# Nanobody mutants against a bacterial 2-iminobutanoate/2-iminopropanoate deaminase

Target, 2-iminobutanoate/2-iminopropanoate deaminase: MQFISTENAPRPGGHYSQAVVHRGIVYAAGQLPIVPETGEKCLGTVEEQTERALMNLEAVLEAAGSGRDRVLRVTVYVSDISLWNRVNAVYAEFFGDHRPARTVVPTRDLHYGFFVEIDAVAATNSGTD

Starting nanobody (VHH), numbered sequentially along the chain: DVQLVESGGGLVQAGGSLRLSCAASGFTFSESPMYWGRQAPGKGREWVSGISKDGGNTAYASSVKGRFTISRDNAKNTLYLQMNNLKPEDTALYYCVKTQRKYLLMSLRRSDPAYWGQGTQVTVSS

Backbone model:
């Protein structure tokens, strides 16, 4: 198995890898809306936070030899279910016609007061469907 | 009808700078995210940068991050790209891009519906 590390996504803040690749499948860690270069926390609108989290996810997927069109499953954690529609609007733009399996989980507080965290499971580009 | 007219390209030595402009019309510029794309010789089109409708948020391709700065002037309906520390691999036809997106600034896919201008040529000599 291969452990993924890229400067284009936030450095892990704990005991985990940005992703693990095994047998052509990418297991991406949950992405928070943190700016990779500076560590700055994007605490703006839920739309801004969702985009930042998705940018971080895409960077991890690309470093793992994958991409947004290879995503199999997504889990979206929202701090409040009332945010669902606003998160979904940005999410839908990101995936376009690609429709991964998805669960949206309303939580209580997310780390640092974020509204959203997103993880994914994806196939690598070299995998055959 | 959407019109996007790029200017400011030219020949520059490696390490030099250029500032590109895009005059936009045919839509409400201040309500749309905007993007720069480019096409190097023999390659497909690639996303370079995006900017939110109010200019408050930006995104960059990793190959240009730290060297290029996207900006906009909504009073003038104009999009800009400041390109510093230019490299020969930055040689490309540079395009101003508008999509149907409302939120995302990050990378465009070939399948995304988009309006591209005619482009302005940037050539970086060694």
């Amino acid at each position: 198995m291969q452990f993924i590390s890229t400067e284009n996504a936030p450095r892990p803040g704990g005991h985990y890898s940005q992703a693990v690749v095994h047998r052509g499948i990418v297991y991406a860690a949950g992405q928070l809306p943190i700016v990779p270069e500076t560590g700055e926390k994007c605490l703006g609108t839920v739309e801004e936070q969702t985009e930042r989290a998705l940018m971080n996810l895409e960077a991890v997927l690309e470093a793992a030899g994958s991409g947004r069109d290879r995503v199999l499953r997504v889990t979206v954690y929202v701090s409040d279910i009332s945010l669902w529609n606003r998160v979904n609007a940005v999410y839908a733009e990101f995936f376009g016609d690609h429709r991964p399996a998805r669960t949206v989980v309303p939580t209580r507080d997310l780390h640092y007061g974020f509204f959203v965290e997103i993880d994914a499971v994806a196939a690598t580009n070299s995998g055959t469907d | 009808d959407v019109q996007l007219v790029e200017s400011g390209g030219g020949l520059v030595q490696a390490g030099g700078s250029l500032r590109l402009s895009c005059a936009a019309s045919g839509f409400t510029f201040s309500e749309s995210p905007m993007y720069w794309g480019r096409q190097a010789p023999g390659k497909g089109r690639e996303w370079v940068s995006g900017i939110s409708k109010d200019g408050g948020n930006t995104a960059y391709a990793s190959s240009v991050k730290g060297r290029f700065t996207i900006s906009r002037d909504n009073a003038k309906n104009t999009l800009y790209l400041q390109m510093n520390n230019l490299k020969p691999e930055d040689t490309a036809l540079y395009y101003c891009v508008k999509t149907q997106r409302k939120y995302l600034l990050m990378s465009l896919r070939r399948s995304d519906p988009a309006y591209w201008g005619q482009g302005t040529q940037v050539t970086v000599s060694s």

All structures and outcomes are computed predictions, and none is confirmed by experiment.

## 1. K102R, Y103N, L104H

The binder with K102R, Y103N and L104H is a far weaker predicted hit than the starting design. In the starting CDR3, all three residues form backbone hydrogen bonds to target E93. Y103 also packs against target A89, V90 and E93, and L104 against E51, V90, E93 and F94. The mutant has no reliable pose. Polar replacements may suit this partly hydrophobic patch poorly, but the changes cannot be separated.

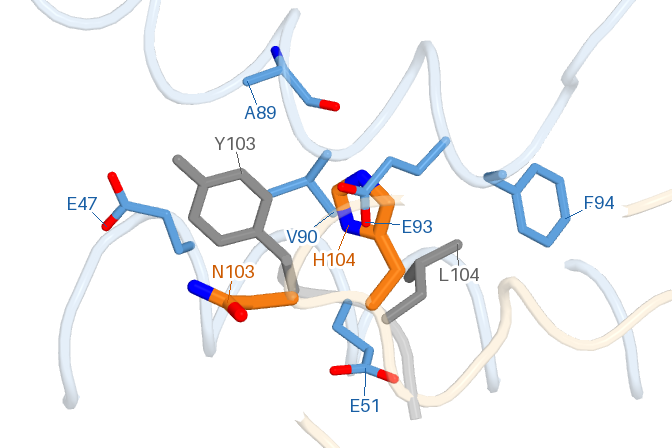
L104H and Y103N overlaid on the earlier pose near target E51, V90, E93 and F94, with old side chains gray, new ones orange and target residues blue. Dashes in these pictures mark polar contacts in a single prediction; the text counts only contacts that most of the models share.

## 2. Y103R

For the binder carrying Y103R, predicted association is strongly disfavored relative to the starting design. No dependable pose emerges. Although arginine could pair with target E93, it probably cannot replace the aromatic ring lying against target A89 and V90.

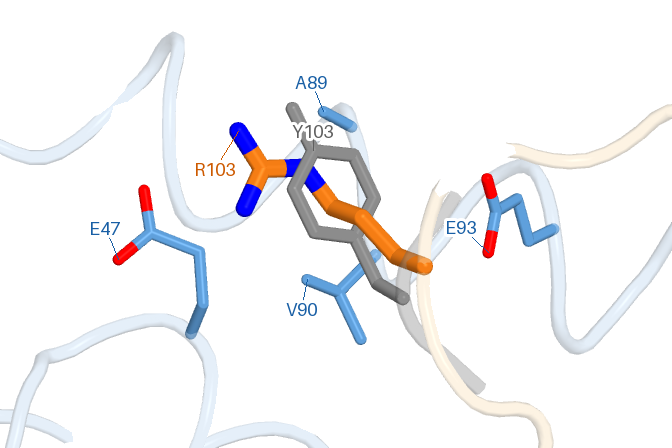
Y103R overlaid on the earlier pose near target A89, V90 and E93.

## 3. Y103D, L104F, L105I

Evaluation of Y103D, L104F and L105I predicts a large loss. The original L105 rests against target E51 and hydrogen-bonds to it through the backbone, whereas the mutant cannot be placed with confidence. Aspartate at 103 removes the ring and brings negative charge toward target E93, a plausible but unisolated cause.

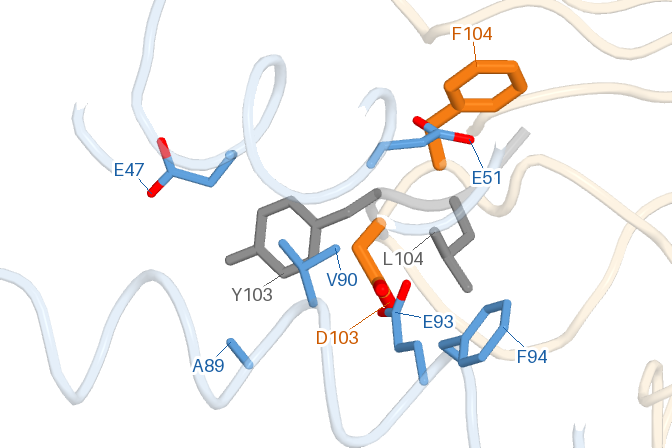
Y103D and L104F overlaid on the earlier pose near target E51, V90, E93 and F94.

## 4. L104F

The binder with L104F alone is a predicted hit comparable to the starting design. The pose shifts, and F104 gives up leucine's contacts with target V90, E93 and F94, instead packing against E51 and M55 with a backbone hydrogen bond to E51. The position appears to tolerate another hydrophobic side chain. The change is not kept.

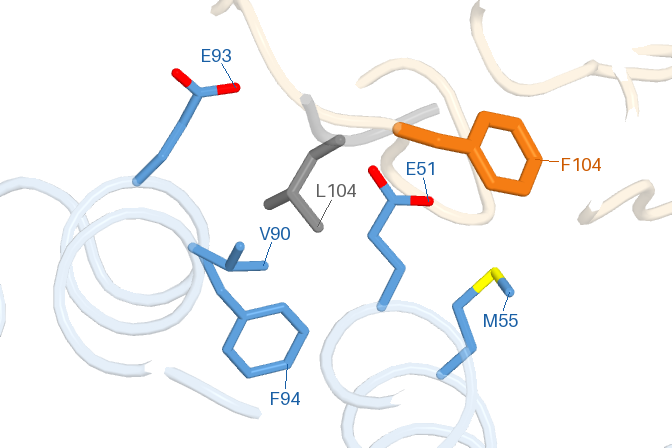
L104F with target E51, M55, V90, E93 and F94.

## 5. N57Y, R101N, S107E

With N57Y, R101N and S107E, modelled association is strongly disfavored. Originally, N57 in CDR2 hydrogen-bonds to target E48. In CDR3, R101 touches target E93 near the like-charged R68, and S107 hydrogen-bonds to target E58 and R68. The mutant's placement is uncertain. Bulk at 57 or an acid near target E58 could each contribute.

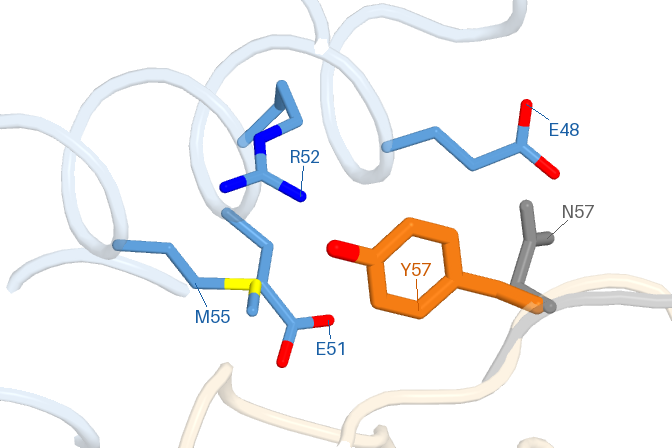
N57Y overlaid on the earlier pose near target E48, E51, R52 and M55.

## 6. N57R, R101N, K102Y

The computed verdict on N57R, R101N and K102Y is a large loss, with no reliable pose. Arginine at 57 might complement target E48, and R101N removes a charge near target R68. Any such benefit may be outweighed by losing the compact asparagine and both basic residues beside target E93.

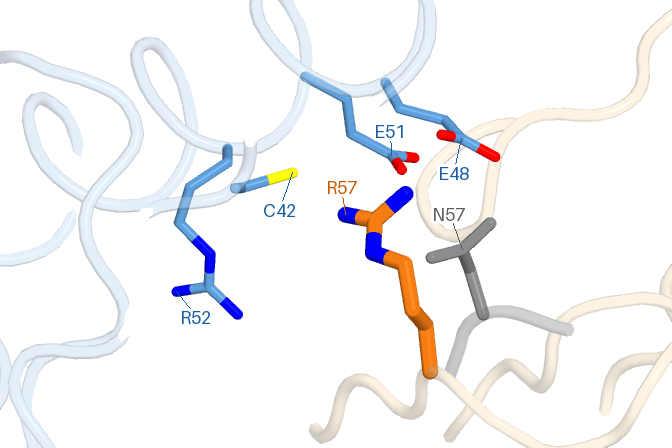
N57R with target C42, E48, E51 and R52.

## 7. R101N, Y103E, S107R

The binder with R101N, Y103E and S107R is a much weaker predicted hit. Its position on the target is unresolved. Glutamate at 103 sacrifices the ring's packing and may repel target E93, but the contribution of each change is unknown.

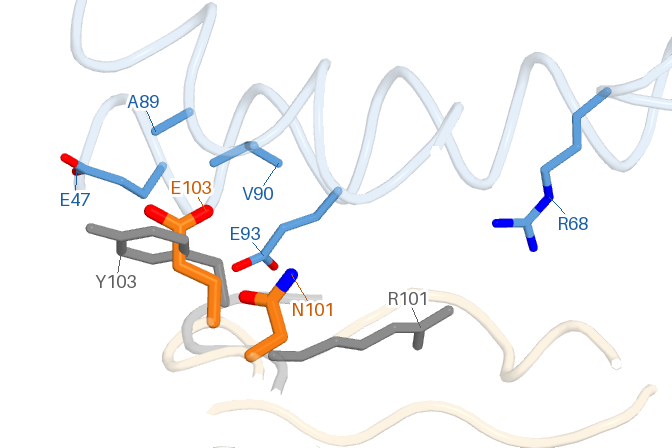
Y103E and R101N overlaid on the earlier pose near target R68, V90 and E93.

## 8. Y103L, L104V, M106R

For Y103L, L104V and M106R together, predicted association is heavily disfavored, and no convincing pose results. The original M106 lies against target L54, M55, E58 and F94. Placing a charge on this largely nonpolar surface while shrinking two other CDR3 side chains probably undermines packing. The starting design remains the best so far.

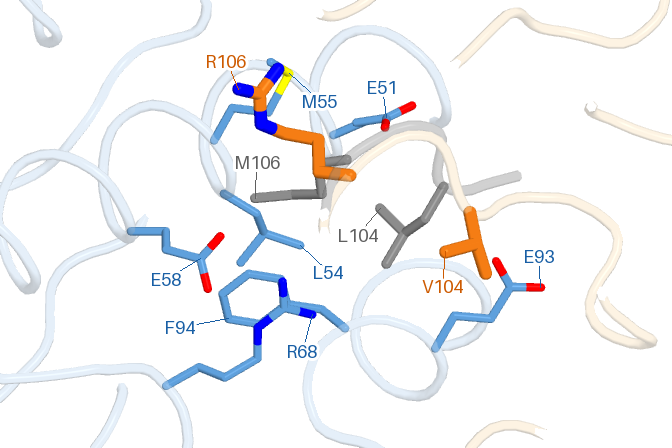
M106R and L104V overlaid on the earlier pose near target E51, L54, M55 and F94.

## 9. S107R

Evaluation of S107R alone predicts a gain. Serine's hydrogen bonds to target E58 and R68 give way to a salt bridge with target E62, which the long, basic side chain can reach. The pose shifts, and binder N57 now hydrogen-bonds to target E51 and the backbone of E48, while binder L104 loses its backbone bond to target E93. The salt bridge plausibly drives the gain, suggesting that the loss in mutant 7 involves the accompanying changes. This becomes the best design so far.

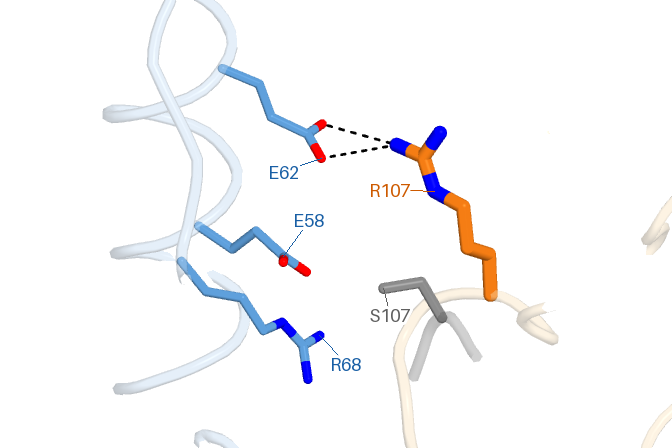
S107R with target E58, E62 and R68.

## 10. K102H, L104Y, M106K

The binder with K102H, L104Y and M106K is a far weaker predicted hit than the best design so far. In that design, L104 and M106 both rest on target M55, and K102 bonds through its backbone to target E93. The mutant has no dependable pose. Added polarity around target M55 and reduced positive charge near E93 are both possible causes.

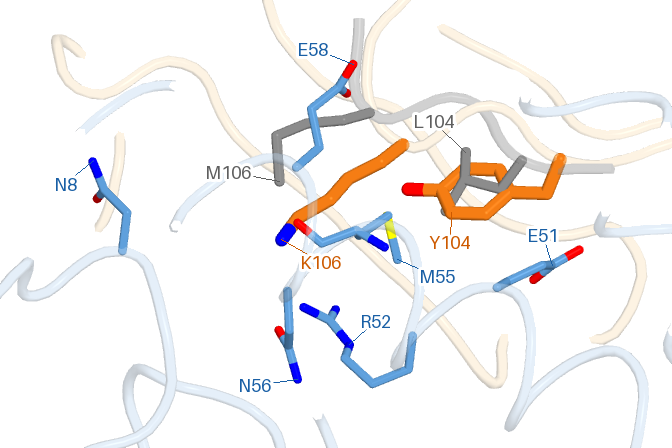
M106K and L104Y overlaid on the earlier pose near target E51, M55 and E58.

## 11. N57T

For the binder carrying N57T, modelled association is strongly disfavored. N57 bridges target E51 and the backbone of E48 by hydrogen bonds and packs against target M55, but the mutant cannot be reliably positioned. Threonine is also polar, so the amide's particular reach and geometry probably matter.

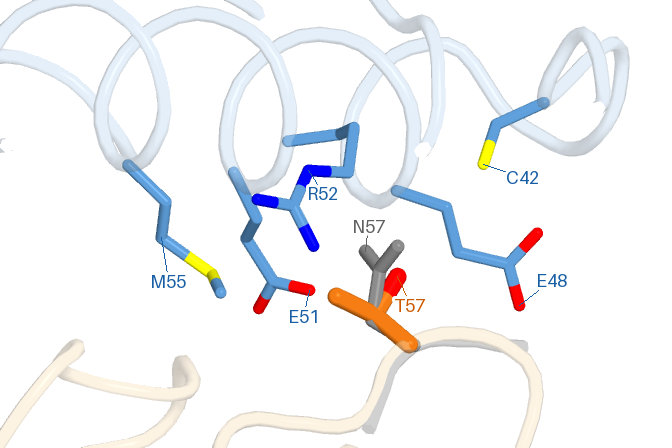
N57T with target E48, E51, R52 and M55.

## 12. M106S

The computed verdict on M106S is a gain. Both methionine and serine pack against target M55, so the contacts do not explain the improvement. A large hydrophobic side chain appears unnecessary here in the shifted pose. M106S joins S107R in the best design so far.

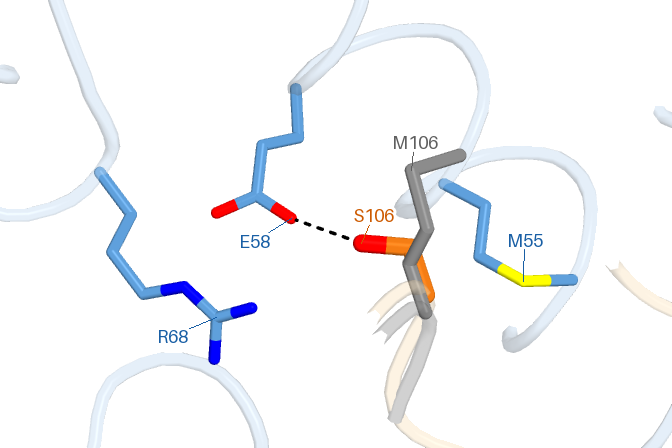
M106S with target M55, E58 and R68.

## 13. L104R

The binder with L104R is a much weaker predicted hit. Leucine packs against target M55 and forms a backbone hydrogen bond to E51, whereas arginine yields no trustworthy pose. Given the tolerance of phenylalanine, this site seems to prefer a nonpolar side chain despite the nearby acid.

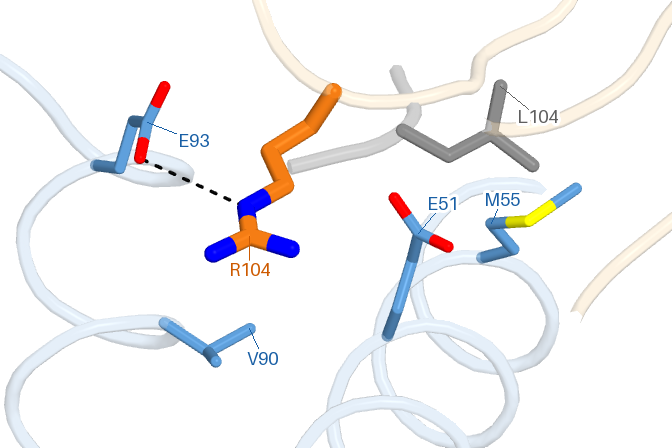
L104R with target E51, M55, V90 and E93.

## 14. G56S, K102R, L104M

With G56S, K102R and L104M, predicted association is strongly favored over the best design so far. In CDR2, S56 packs against target E48, which glycine only grazes. R102 retains the backbone bond to target E93 and adds a salt bridge to it. M104 preserves leucine's contacts and also packs against target E51, perhaps helped by its flexibility.

Elsewhere, binder N57 gains contact with target R52 and binder L105 with target R68, while binder Y103 leaves target A89. No single change can be credited, and all three are carried forward.

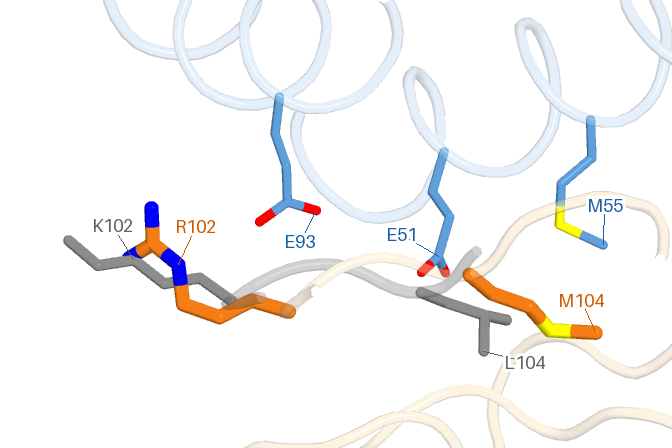
L104M and K102R with target E51, M55 and E93.

## 15. N57S, R102K, R107A

Evaluation of N57S, R102K and R107A predicts a large loss. The pose shifts, and S57 contacts only target E48, losing asparagine's contacts with E51, R52 and M55. K102 keeps its backbone bond to target E93 but lacks the salt bridge, and A107 makes no consistent contact, forfeiting target E62. Together, these missing interactions probably account for the decline.

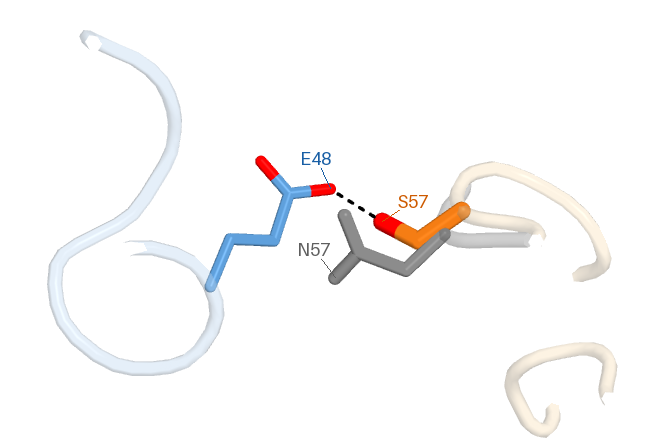
N57S with target E48, the old binder overlaid on the new pose.

## 16. L105T

The binder with L105T is a weaker predicted hit than the best design so far. Leucine packs against target R68 and F94, whereas the shorter, more polar threonine only brushes these and target M55 and E58. Binder R109 also switches its salt bridge from target D69 to E58. Reduced nonpolar packing is a likely cause.

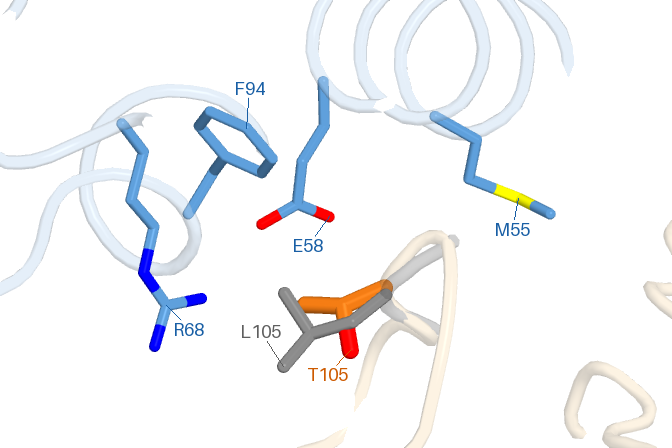
L105T with target M55, E58, R68 and F94.

## 17. N57G, Y103L, R107K

For the binder carrying N57G, Y103L and R107K, modelled association is strongly disfavored, with no reliable pose. Glycine removes the amide that bonds to target E48 and E51, leucine replaces the ring against target E51, V90 and E93, and lysine may pair less well with target E62. Their separate effects are unresolved.

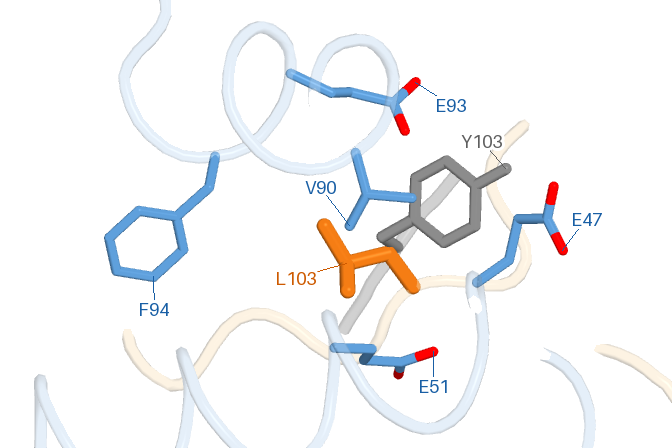
Y103L with target E51, V90, E93 and F94.

## Final design and target preferences

The best design overall is mutant 14, which carries G56S, K102R, L104M, M106S and S107R. It ranks far above the starting design and has a confidently predicted interface.

Final sequence: DVQLVESGGGLVQAGGSLRLSCAASGFTFSESPMYWGRQAPGKGREWVSGISKDGSNTAYASSVKGRFTISRDNAKNTLYLQMNNLKPEDTALYYCVKTQRRYMLSRLRRSDPAYWGQGTQVTVSS

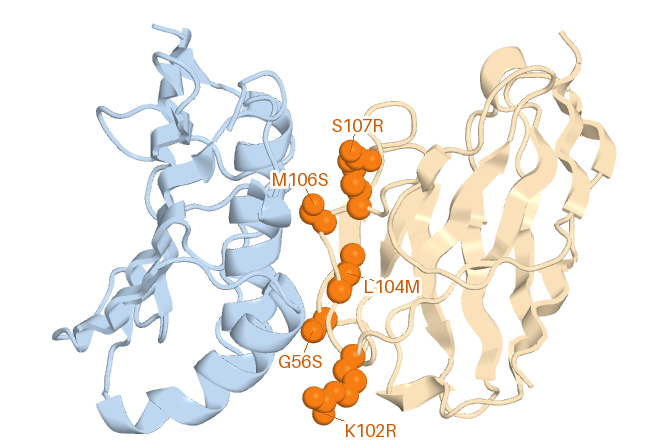
The final complex, with the target pale blue, the binder pale orange and side chains that differ from the start as orange spheres.

The predictions favor a binder whose CDR3 packs against the target's helices and pairs basic side chains with the surrounding acids. The packing comes from an aromatic Y103 against target V90 and E93, a nonpolar residue at 104 against target M55, and L105 against target R68 and F94. A small serine suits binder position 106, where it hydrogen-bonds to target E58 in the final model.

Arginine is favored at binder position 107, opposite target E62. In CDR2, the predictions favor asparagine at 57 for its hydrogen bonds to target E48 and E51. Binder S56, R102 and M104 are supported only as a group. Binder K65, R109 and D112 form further salt bridges to target E37, D69 and R68, respectively, but are untested.

The predictions argue against arginine at binder positions 103 and 104 and threonine at 57 and 105. Every mutant replacing N57 or Y103 fares far worse, although most carry other changes too. Even on this acidic surface, added positive charge appears useful only where it reaches a partner without displacing nonpolar packing.